Biochemist: The target is a GST N-terminal domain-containing protein from a Halobacteriovoraceae bacterium, and the binder is a 92-residue minibinder.

The target sequence is: MKLYGSLASPYVRRIRIQLEDRKYDFEPINVFSDEGQKELLKYAPTMRVPLLVDRDNVIWDSLLIAQYIAGNPFSLDLQKELVLINEMSDSGIQLYQLRKFNLDSNDKGEFSQNNLRRISSILEYFEQRNLEKWDILSQWLYCTLDWFSFREVYSWKEHSPKLVKFMQDHKDRPYISQTSPG

The starting binder is: MSKNYNGKLSKEEIEKMEKLVKEAKKAVKGKKGSFRTLRKIAKEMEKLAGKSKAVYIAVEDLFETIFFTLGNPDFAEMDLEELEEALKKQKQ

Predicted starting complex, target first:
């Protein structure tokens, strides 16, 4: 079983945490290089990570990978909450890229403002959510919040005191330090 | 069996990477062919980066800049500063 990923991606990190001490090969791959794109195209048309290769099974994206590793589909309720984390993470990626490429480095455009509002709304949802269990949902949320801090995507700590406590409560979980981007 | 990339570059690898950073900075400030030169230099950086998480991420960020901005000097210079900082930490 091989997992292709980048070292900075929260979408990859959540899968590495779920896999824990299971036997697999982690293959760091640069999706922005010719060699990386050629390698990923051997398996999937997406040229994106995470990508799981397990014998004859090729699995993308992280939601399907997580269900494949679990050996069962997730409930609709769990999938809805995991999709909220993906929506927030995707909005963060778009903000990060618009800033880095100087397309909207000051977040002035309506596209950037809509992404900021989406992140804010989803953070409010999770601020009220019980997150004491270290389950798939908590692991996904941890990875995204840690990435928001690492890339300075969104200043979430000021208005999310329960999420600040959540991050403190789980910072010593298995594979958190090992998989950290920074 | 953990591939966590929390290792360090050797002294020789750091010196080679620092030379590549200097060459990349010249290419970023050059007029013609700077994109092609910068891309070649980044490929060499990638070969050396694989042991250190911070160095690997900084090199990947440079590739992202080359891919999306065709090596725009302002963004490339920011990525090279990130890489220099990661290399300084490798020396400690």
């Amino acid at each position: 079983m091989k997992l292709y990923g980048s070292l900075a991606s929260p979408y990859v990190r959540r899968i590495r945490i779920q896999l824990e001490d299971r036997k697999y090969d982690f293959e760091p791959i640069n999706v922005f290089s010719d060699e990386g794109q050629k390698e990923l195209l051997k398996y999937a048309p997406t040229m994106r990570v995470p990508l799981l290769v397990d014998r004859d099974n090729v699995i993308w994206d992280s939601l399907l990978i997580a269900q494949y590793i679990a050996g069962n589909p997730f409930s609709l309720d769990l999938q809805k909450e995991l999709v909220l984390i993906n929506e927030m993470s995707d909005s963060g990626i778009q903000l990060y890229q618009l800033r880095k490429f100087n397309l909207d480095s000051n977040d002035k455009g309506e596209f950037s403002q809509n992404n900021l509002r989406r992140i804010s709304s989803i953070l409010e949802y999770f601020e009220q959510r019980n997150l004491e269990k270290w389950d798939i949902l908590s692991q996904w949320l941890y990875c995204t919040l840690d990435w928001f801090s690492f890339r300075e995507v969104y200043s979430w700590k000021e208005h999310s005191p329960k999420l600040v406590k959540f991050m403190q409560d789980h910072k010593d979980r298995p594979y958190i330090s090992q998989t950290s981007p920074g | 069996m953990s591939k966590n990339y929390n290792g360090k570059l050797s002294k020789e690898e750091i010196e080679k990477m620092e030379k590549l950073v200097k060459e990349a900075k010249k290419a970023v400030k050059g007029k013609k062919g700077s994109f092609r030169t910068l891309r070649k230099i980044a490929k060499e950086m990638e070969k050396l980066a694989g042991k250190s998480k911070a160095v690997y991420i900084a090199v990947e960020d440079l590739f992202e800049t080359i891919f999306f901005t065709l090596g725009n000097p302002d963004f490339a210079e920011m990525d090279l500063e990130e890489l220099e900082e990661a290399l300084k930490k490798q020396k400690q």

Where do they meet?

Structural biologist: The target's site combines hydrophobic residues, including Leu7, Pro28, Phe32 and Phe101, with the positively charged Lys100 and Arg151. The binder covers it mainly with helix 3, helped by its N-terminal loop and helices 2 and 4. All the structures and outcomes here are computed predictions, unconfirmed by experiment.

Biochemist: Take M1Y/N4H/K53F. Binder Met1 grazes target Arg22, Lys23 and Tyr24, and binder Asn4 rests against target Gln178. Binder Lys53, in helix 3, touches target Leu7 and hydrogen-bonds to the target backbone at Gln178 and Ser180. What is the expected outcome?

Structural biologist: Probably diminished binding, so the starting design remains the current lead. The mutant cannot be placed reliably, which leaves its contacts unknown. Phenylalanine cannot make lysine's side-chain hydrogen bonds, but any of the three replacements could be responsible.

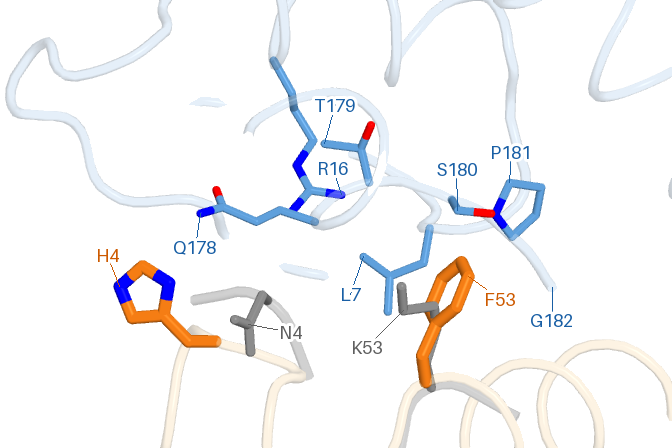
K53F and N4H near target Leu7, Arg16, Gln178 and Ser180, with old side chains gray, new ones orange and target residues blue. Each close-up shows one of several predicted models, with close polar atoms joined by dashes; the text counts only contacts that most of the models share.

Biochemist: K3R/E60Q/D79L: good idea or bad idea? In the binder, loop residue Lys3 makes a backbone hydrogen bond to target Arg16. Glu60 in helix 3 skims target Ser6, Ile29, Asn30 and Phe32, and Asp79 in helix 4 forms a salt bridge with target Lys100.

Structural biologist: Bad idea; predicted binding drops, and we keep the current lead. No trustworthy arrangement emerges. Leucine cannot form that salt bridge, a plausible cost, though its effect isn't separated from the others.

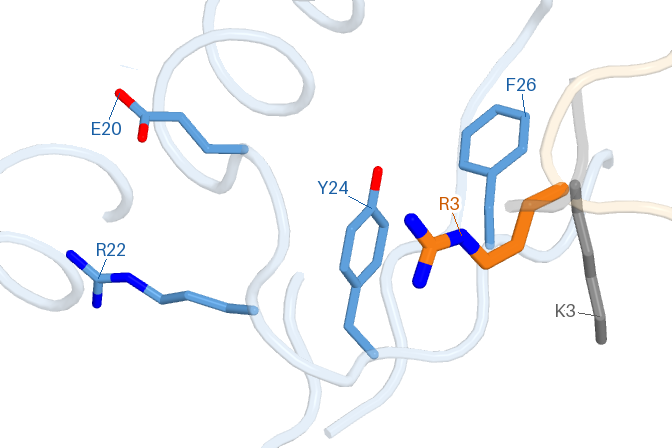
K3R beside target Glu20, Arg22, Tyr24 and Phe26.

Biochemist: Does K53R tend to improve or spoil binding? That is the binder lysine touching target Leu7 and the backbone of Gln178 and Ser180.

Structural biologist: It seems to do neither in the prediction, so it isn't kept. Arginine hydrogen-bonds to the target backbone at Ser177, Gln178 and Ser180 but leaves Leu7. Either long hydrogen-bond donor apparently suits these backbone carbonyls.

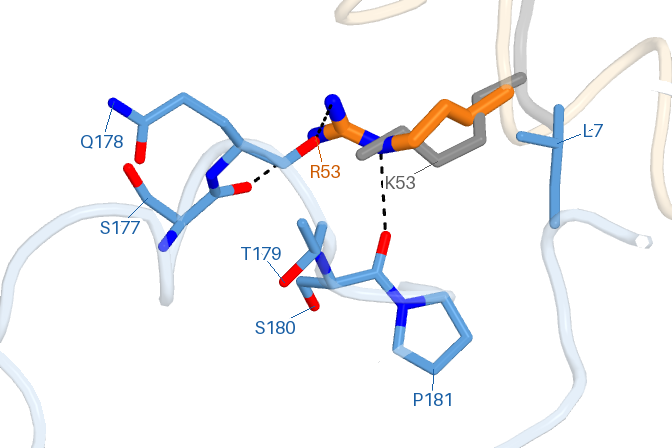
K53R with target Leu7 and the stretch from Ser177 to Pro181.

Biochemist: What should I expect from S2H? Ser2, in the binder's N-terminal loop, only brushes target Gln178.

Structural biologist: Probably unchanged binding, and serine stays. Histidine finds no lasting partner, which suggests this position contributes little.

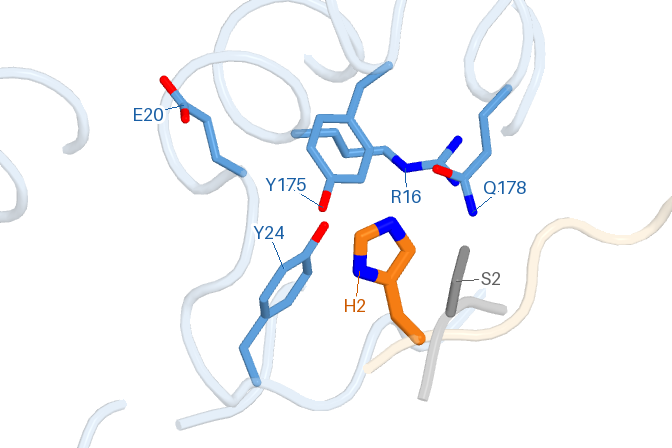
S2H with target Arg16, Glu20, Tyr24, Tyr175 and Gln178.

Biochemist: Binder Phe75, in helix 4, lies against target Lys100, Phe101 and Asn102. Is F75I a good idea or a bad one?

Structural biologist: Good idea; predicted affinity rises greatly, and this mutant becomes the current lead. Ile75 still meets target Lys100 and Phe101, but no longer Asn102. A smaller, branched hydrophobic side chain may fit more comfortably than a ring, although the contacts alone don't explain so large a gain.

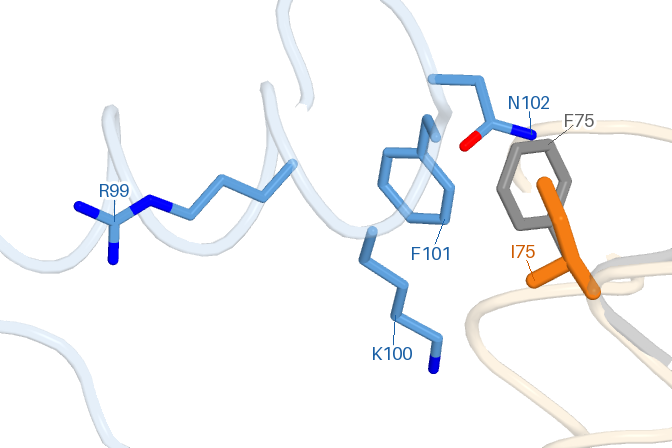
F75I beside target Arg99, Lys100, Phe101 and Asn102.

Biochemist: On that background, does E46R/Y56H/D61S help or hurt? Binder Glu46, in helix 2, hydrogen-bonds to target Asn30. In binder helix 3, Tyr56 covers target Leu7 and Pro28, while Asp61 has a backbone hydrogen bond to target Lys100 and a salt bridge with Arg151.

Structural biologist: It is predicted to do neither, so the current lead stands. Arg46 bonds to the backbone of target Pro28, His56 retains the tyrosine's partners, and Ser61 keeps the backbone bond without the salt bridge. Elsewhere, binder Lys3 gains target Tyr24 and binder Asn6 bonds to the backbone of target Gln178, while binder Lys53 loses target Gln178 and Pro181. Gains and losses may cancel.

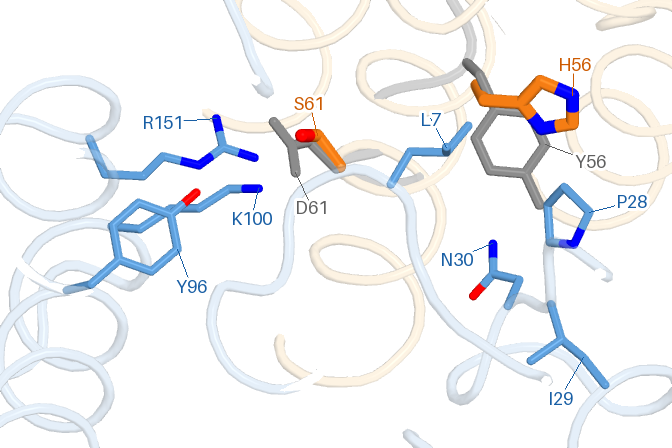
Y56H and D61S with target Leu7, Pro28, Lys100 and Arg151.

Biochemist: Binder Phe63, in helix 3, sits against target Asn30, Phe32 and Ser33. What is the expected result of F63M?

Structural biologist: Probably no change in binding, so it isn't adopted. Methionine retains only target Asn30. Binder Glu46 also loses its bond to that residue, and binder Lys53 parts from target Pro181. The ring's broader contact appears dispensable when another hydrophobic side chain takes its place.

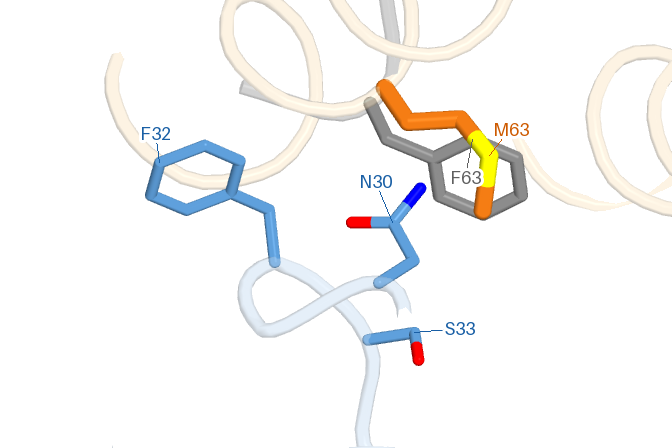
F63M next to target Asn30, Phe32 and Ser33.

Biochemist: E46D shortens the binder glutamate that hydrogen-bonds to target Asn30. Good idea or bad?

Structural biologist: Neither, really. Modelled binding holds steady, and the current lead stays. Aspartate hardly reaches target Asn30, so that hydrogen bond is probably worth little.

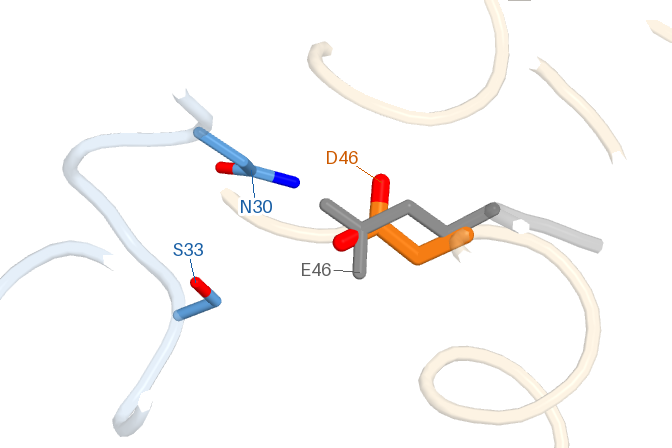
E46D near target Asn30 and Ser33.

Biochemist: Would E60P improve or spoil binding? Binder Glu60, within helix 3, has only glancing contact with target Ser6, Leu7, Ile29, Asn30 and Phe32.

Structural biologist: It is predicted to spoil it, and is dropped. Proline settles against target Asn30, but binder Lys53 loses target Leu7. Proline lacks the backbone amide hydrogen a helix relies on, so it may distort the main binding helix.

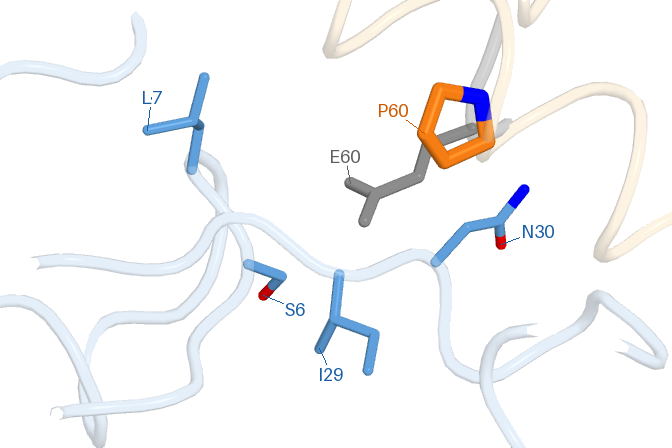
E60P with target Ser6, Leu7, Ile29 and Asn30.

Biochemist: What is expected of Y5L/E64Q/T65W? Binder loop residue Tyr5 lies across target Leu7, Phe26 and Pro28. In binder helix 3, Glu64 touches target Phe32 and Phe101 and forms a salt bridge with Lys100, while Thr65 hydrogen-bonds to that same lysine.

Structural biologist: Probably greatly diminished binding, so none of it is carried forward. There is no dependable bound structure to inspect. Removing two polar partners of target Lys100 while adding a bulky tryptophan could disrupt that region, but this mutant can't assign the blame.

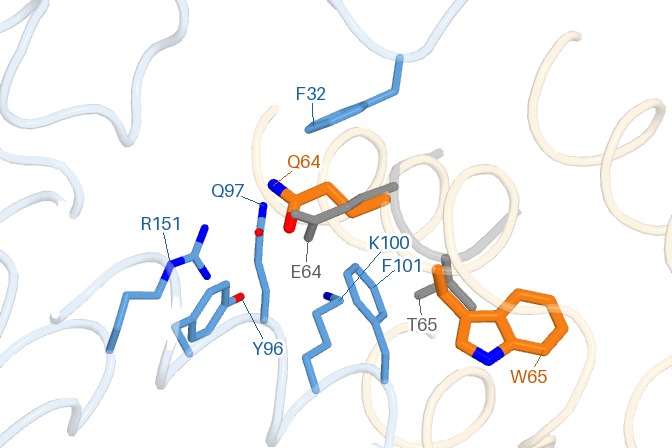
E64Q and T65W among target Phe32, Tyr96, Lys100, Phe101 and Arg151.

Biochemist: D79E lengthens the binder aspartate paired with target Lys100. Is that a good or a bad idea?

Structural biologist: Bad idea; computed binding drops, and aspartate stays. The salt bridge survives, and binder Glu64 now leans against target Lys100, but binder Thr65 loses its hydrogen bond to it. The extra methylene may rearrange the groups around the lysine, so charge alone seems insufficient.

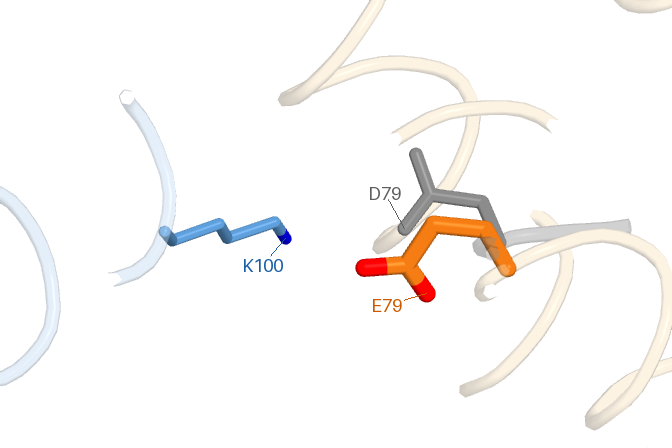
D79E beside target Lys100.

Biochemist: Does Y5V tend to strengthen or weaken binding? It replaces the binder ring lying across target Leu7, Phe26 and Pro28.

Structural biologist: Neither, by the prediction, and tyrosine is retained. Valine reaches only target Leu7, and binder Lys53 loses target Pro181. A small hydrophobic side chain seems to be enough here.

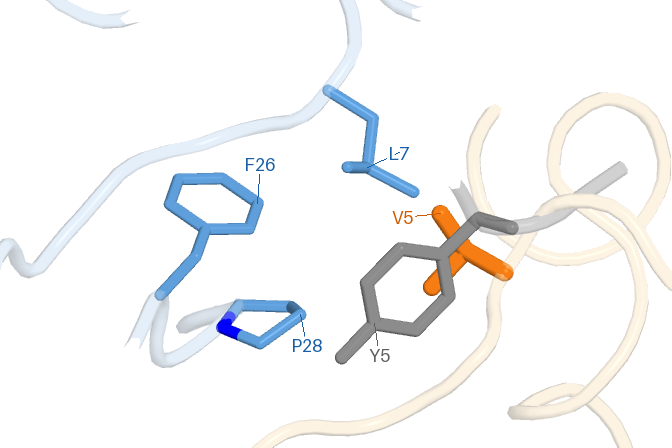
Y5V with target Leu7, Phe26 and Pro28.

Biochemist: What outcome do you expect for E46M/S52N/E82D? Binder Glu46 hydrogen-bonds to target Asn30, while the binder's Ser52, in a loop, and Glu82, in helix 4, have no consistent target contact.

Structural biologist: Binding is predicted to improve, and this becomes the current lead. Met46 just grazes target Asn30, and Asn52 and Asp82 still have no regular partners. Binder Glu60 gains target Phe32, whereas binder Lys53 loses target Leu7, Pro181 and its bond to Gln178. These contacts don't explain the gain, and no single replacement can take the credit.

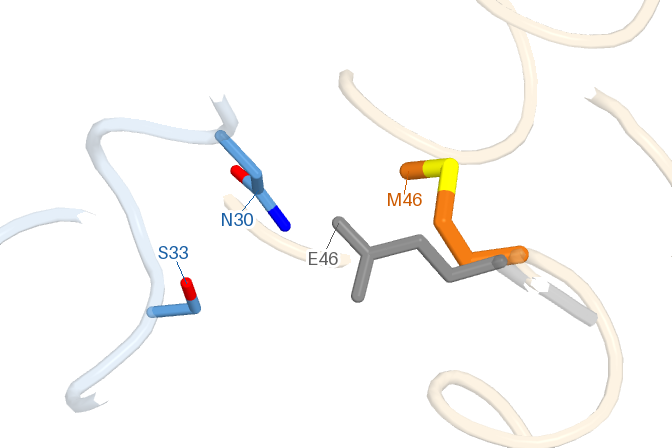
E46M near target Asn30 and Ser33.

Biochemist: Binder Lys29, in helix 1, makes no persistent contact with the target. K29A: good idea or bad?

Structural biologist: Neither. Predicted binding holds steady, so lysine stays. Alanine doesn't engage the target either, presumably because the position is too far away.

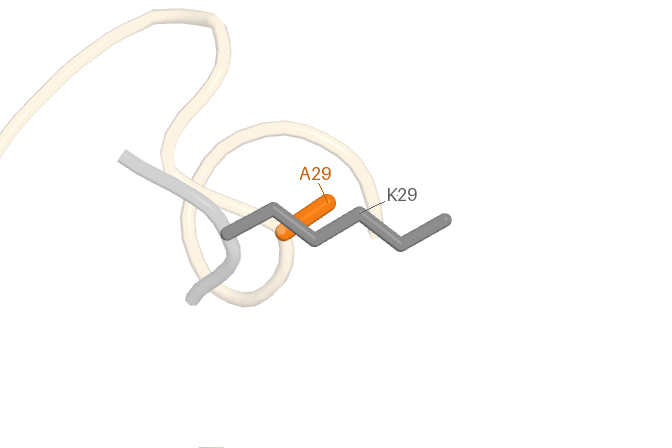
K29A, with no target residue close enough to be drawn.

Biochemist: Does E64Q alone improve or spoil binding? Binder Glu64 still touches target Phe32 and Phe101 and pairs with Lys100.

Structural biologist: It is expected to do neither, and isn't kept. Glutamine retains only target Phe32, and binder Asp61 loses its backbone bond to target Lys100. This salt bridge therefore looks dispensable. Since Y5V is also tolerated, suspicion in Y5L/E64Q/T65W shifts toward the tryptophan or the combination, though T65W is never tested alone.

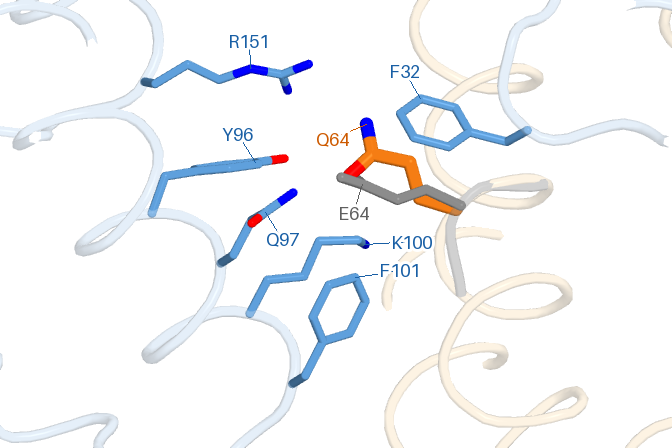
E64Q among target Phe32, Tyr96, Lys100, Phe101 and Arg151.

Biochemist: Which design is best overall?

Structural biologist: The one carrying E46M/S52N/F75I/E82D. It is predicted to bind far better than the start, with a confidently modelled interface.

Its sequence is: MSKNYNGKLSKEEIEKMEKLVKEAKKAVKGKKGSFRTLRKIAKEMMKLAGKNKAVYIAVEDLFETIFFTLGNPDIAEMDLEDLEEALKKQKQ

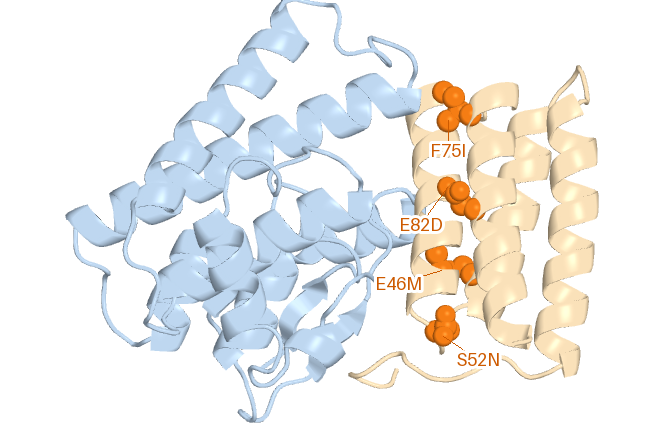
The final complex, with the target pale blue, the binder pale orange and side chains that differ from the start as orange spheres.

Biochemist: So what does this target want from a binder?

Structural biologist: The predictions favor an intact helix 3 with a hydrophobic face. Binder Tyr56 and Ile57 cover the patch around target Leu7, while binder Phe67 and Phe68 meet target Phe32, with Phe68 also reaching Phe101. Of these, only Tyr56 is ever replaced, so the others' importance is inferred from structure. At binder position 75, against target Lys100 and Phe101, isoleucine is strongly favored over phenylalanine.

They also favor well-placed polar partners for target Lys100: aspartate rather than glutamate at binder position 79, and probably the small hydroxyl-bearing Thr65. Binder Asp61 pairs with target Arg151, though one mutant gives that up at no net cost. Lysine or arginine at binder position 53 suits the target backbone around Ser180. Binder positions 5 and 63 accept other hydrophobic residues, 64 accepts glutamine, and 46 needs no acid, with E46M/S52N/E82D favored as a set.

The predictions argue against proline at binder position 60 and a longer acid at 79. Less certainly, because they appear only in combinations, they also argue against phenylalanine at 53, tryptophan at 65 and leucine at 79, each of which puts a hydrophobic group where the target offers a polar partner.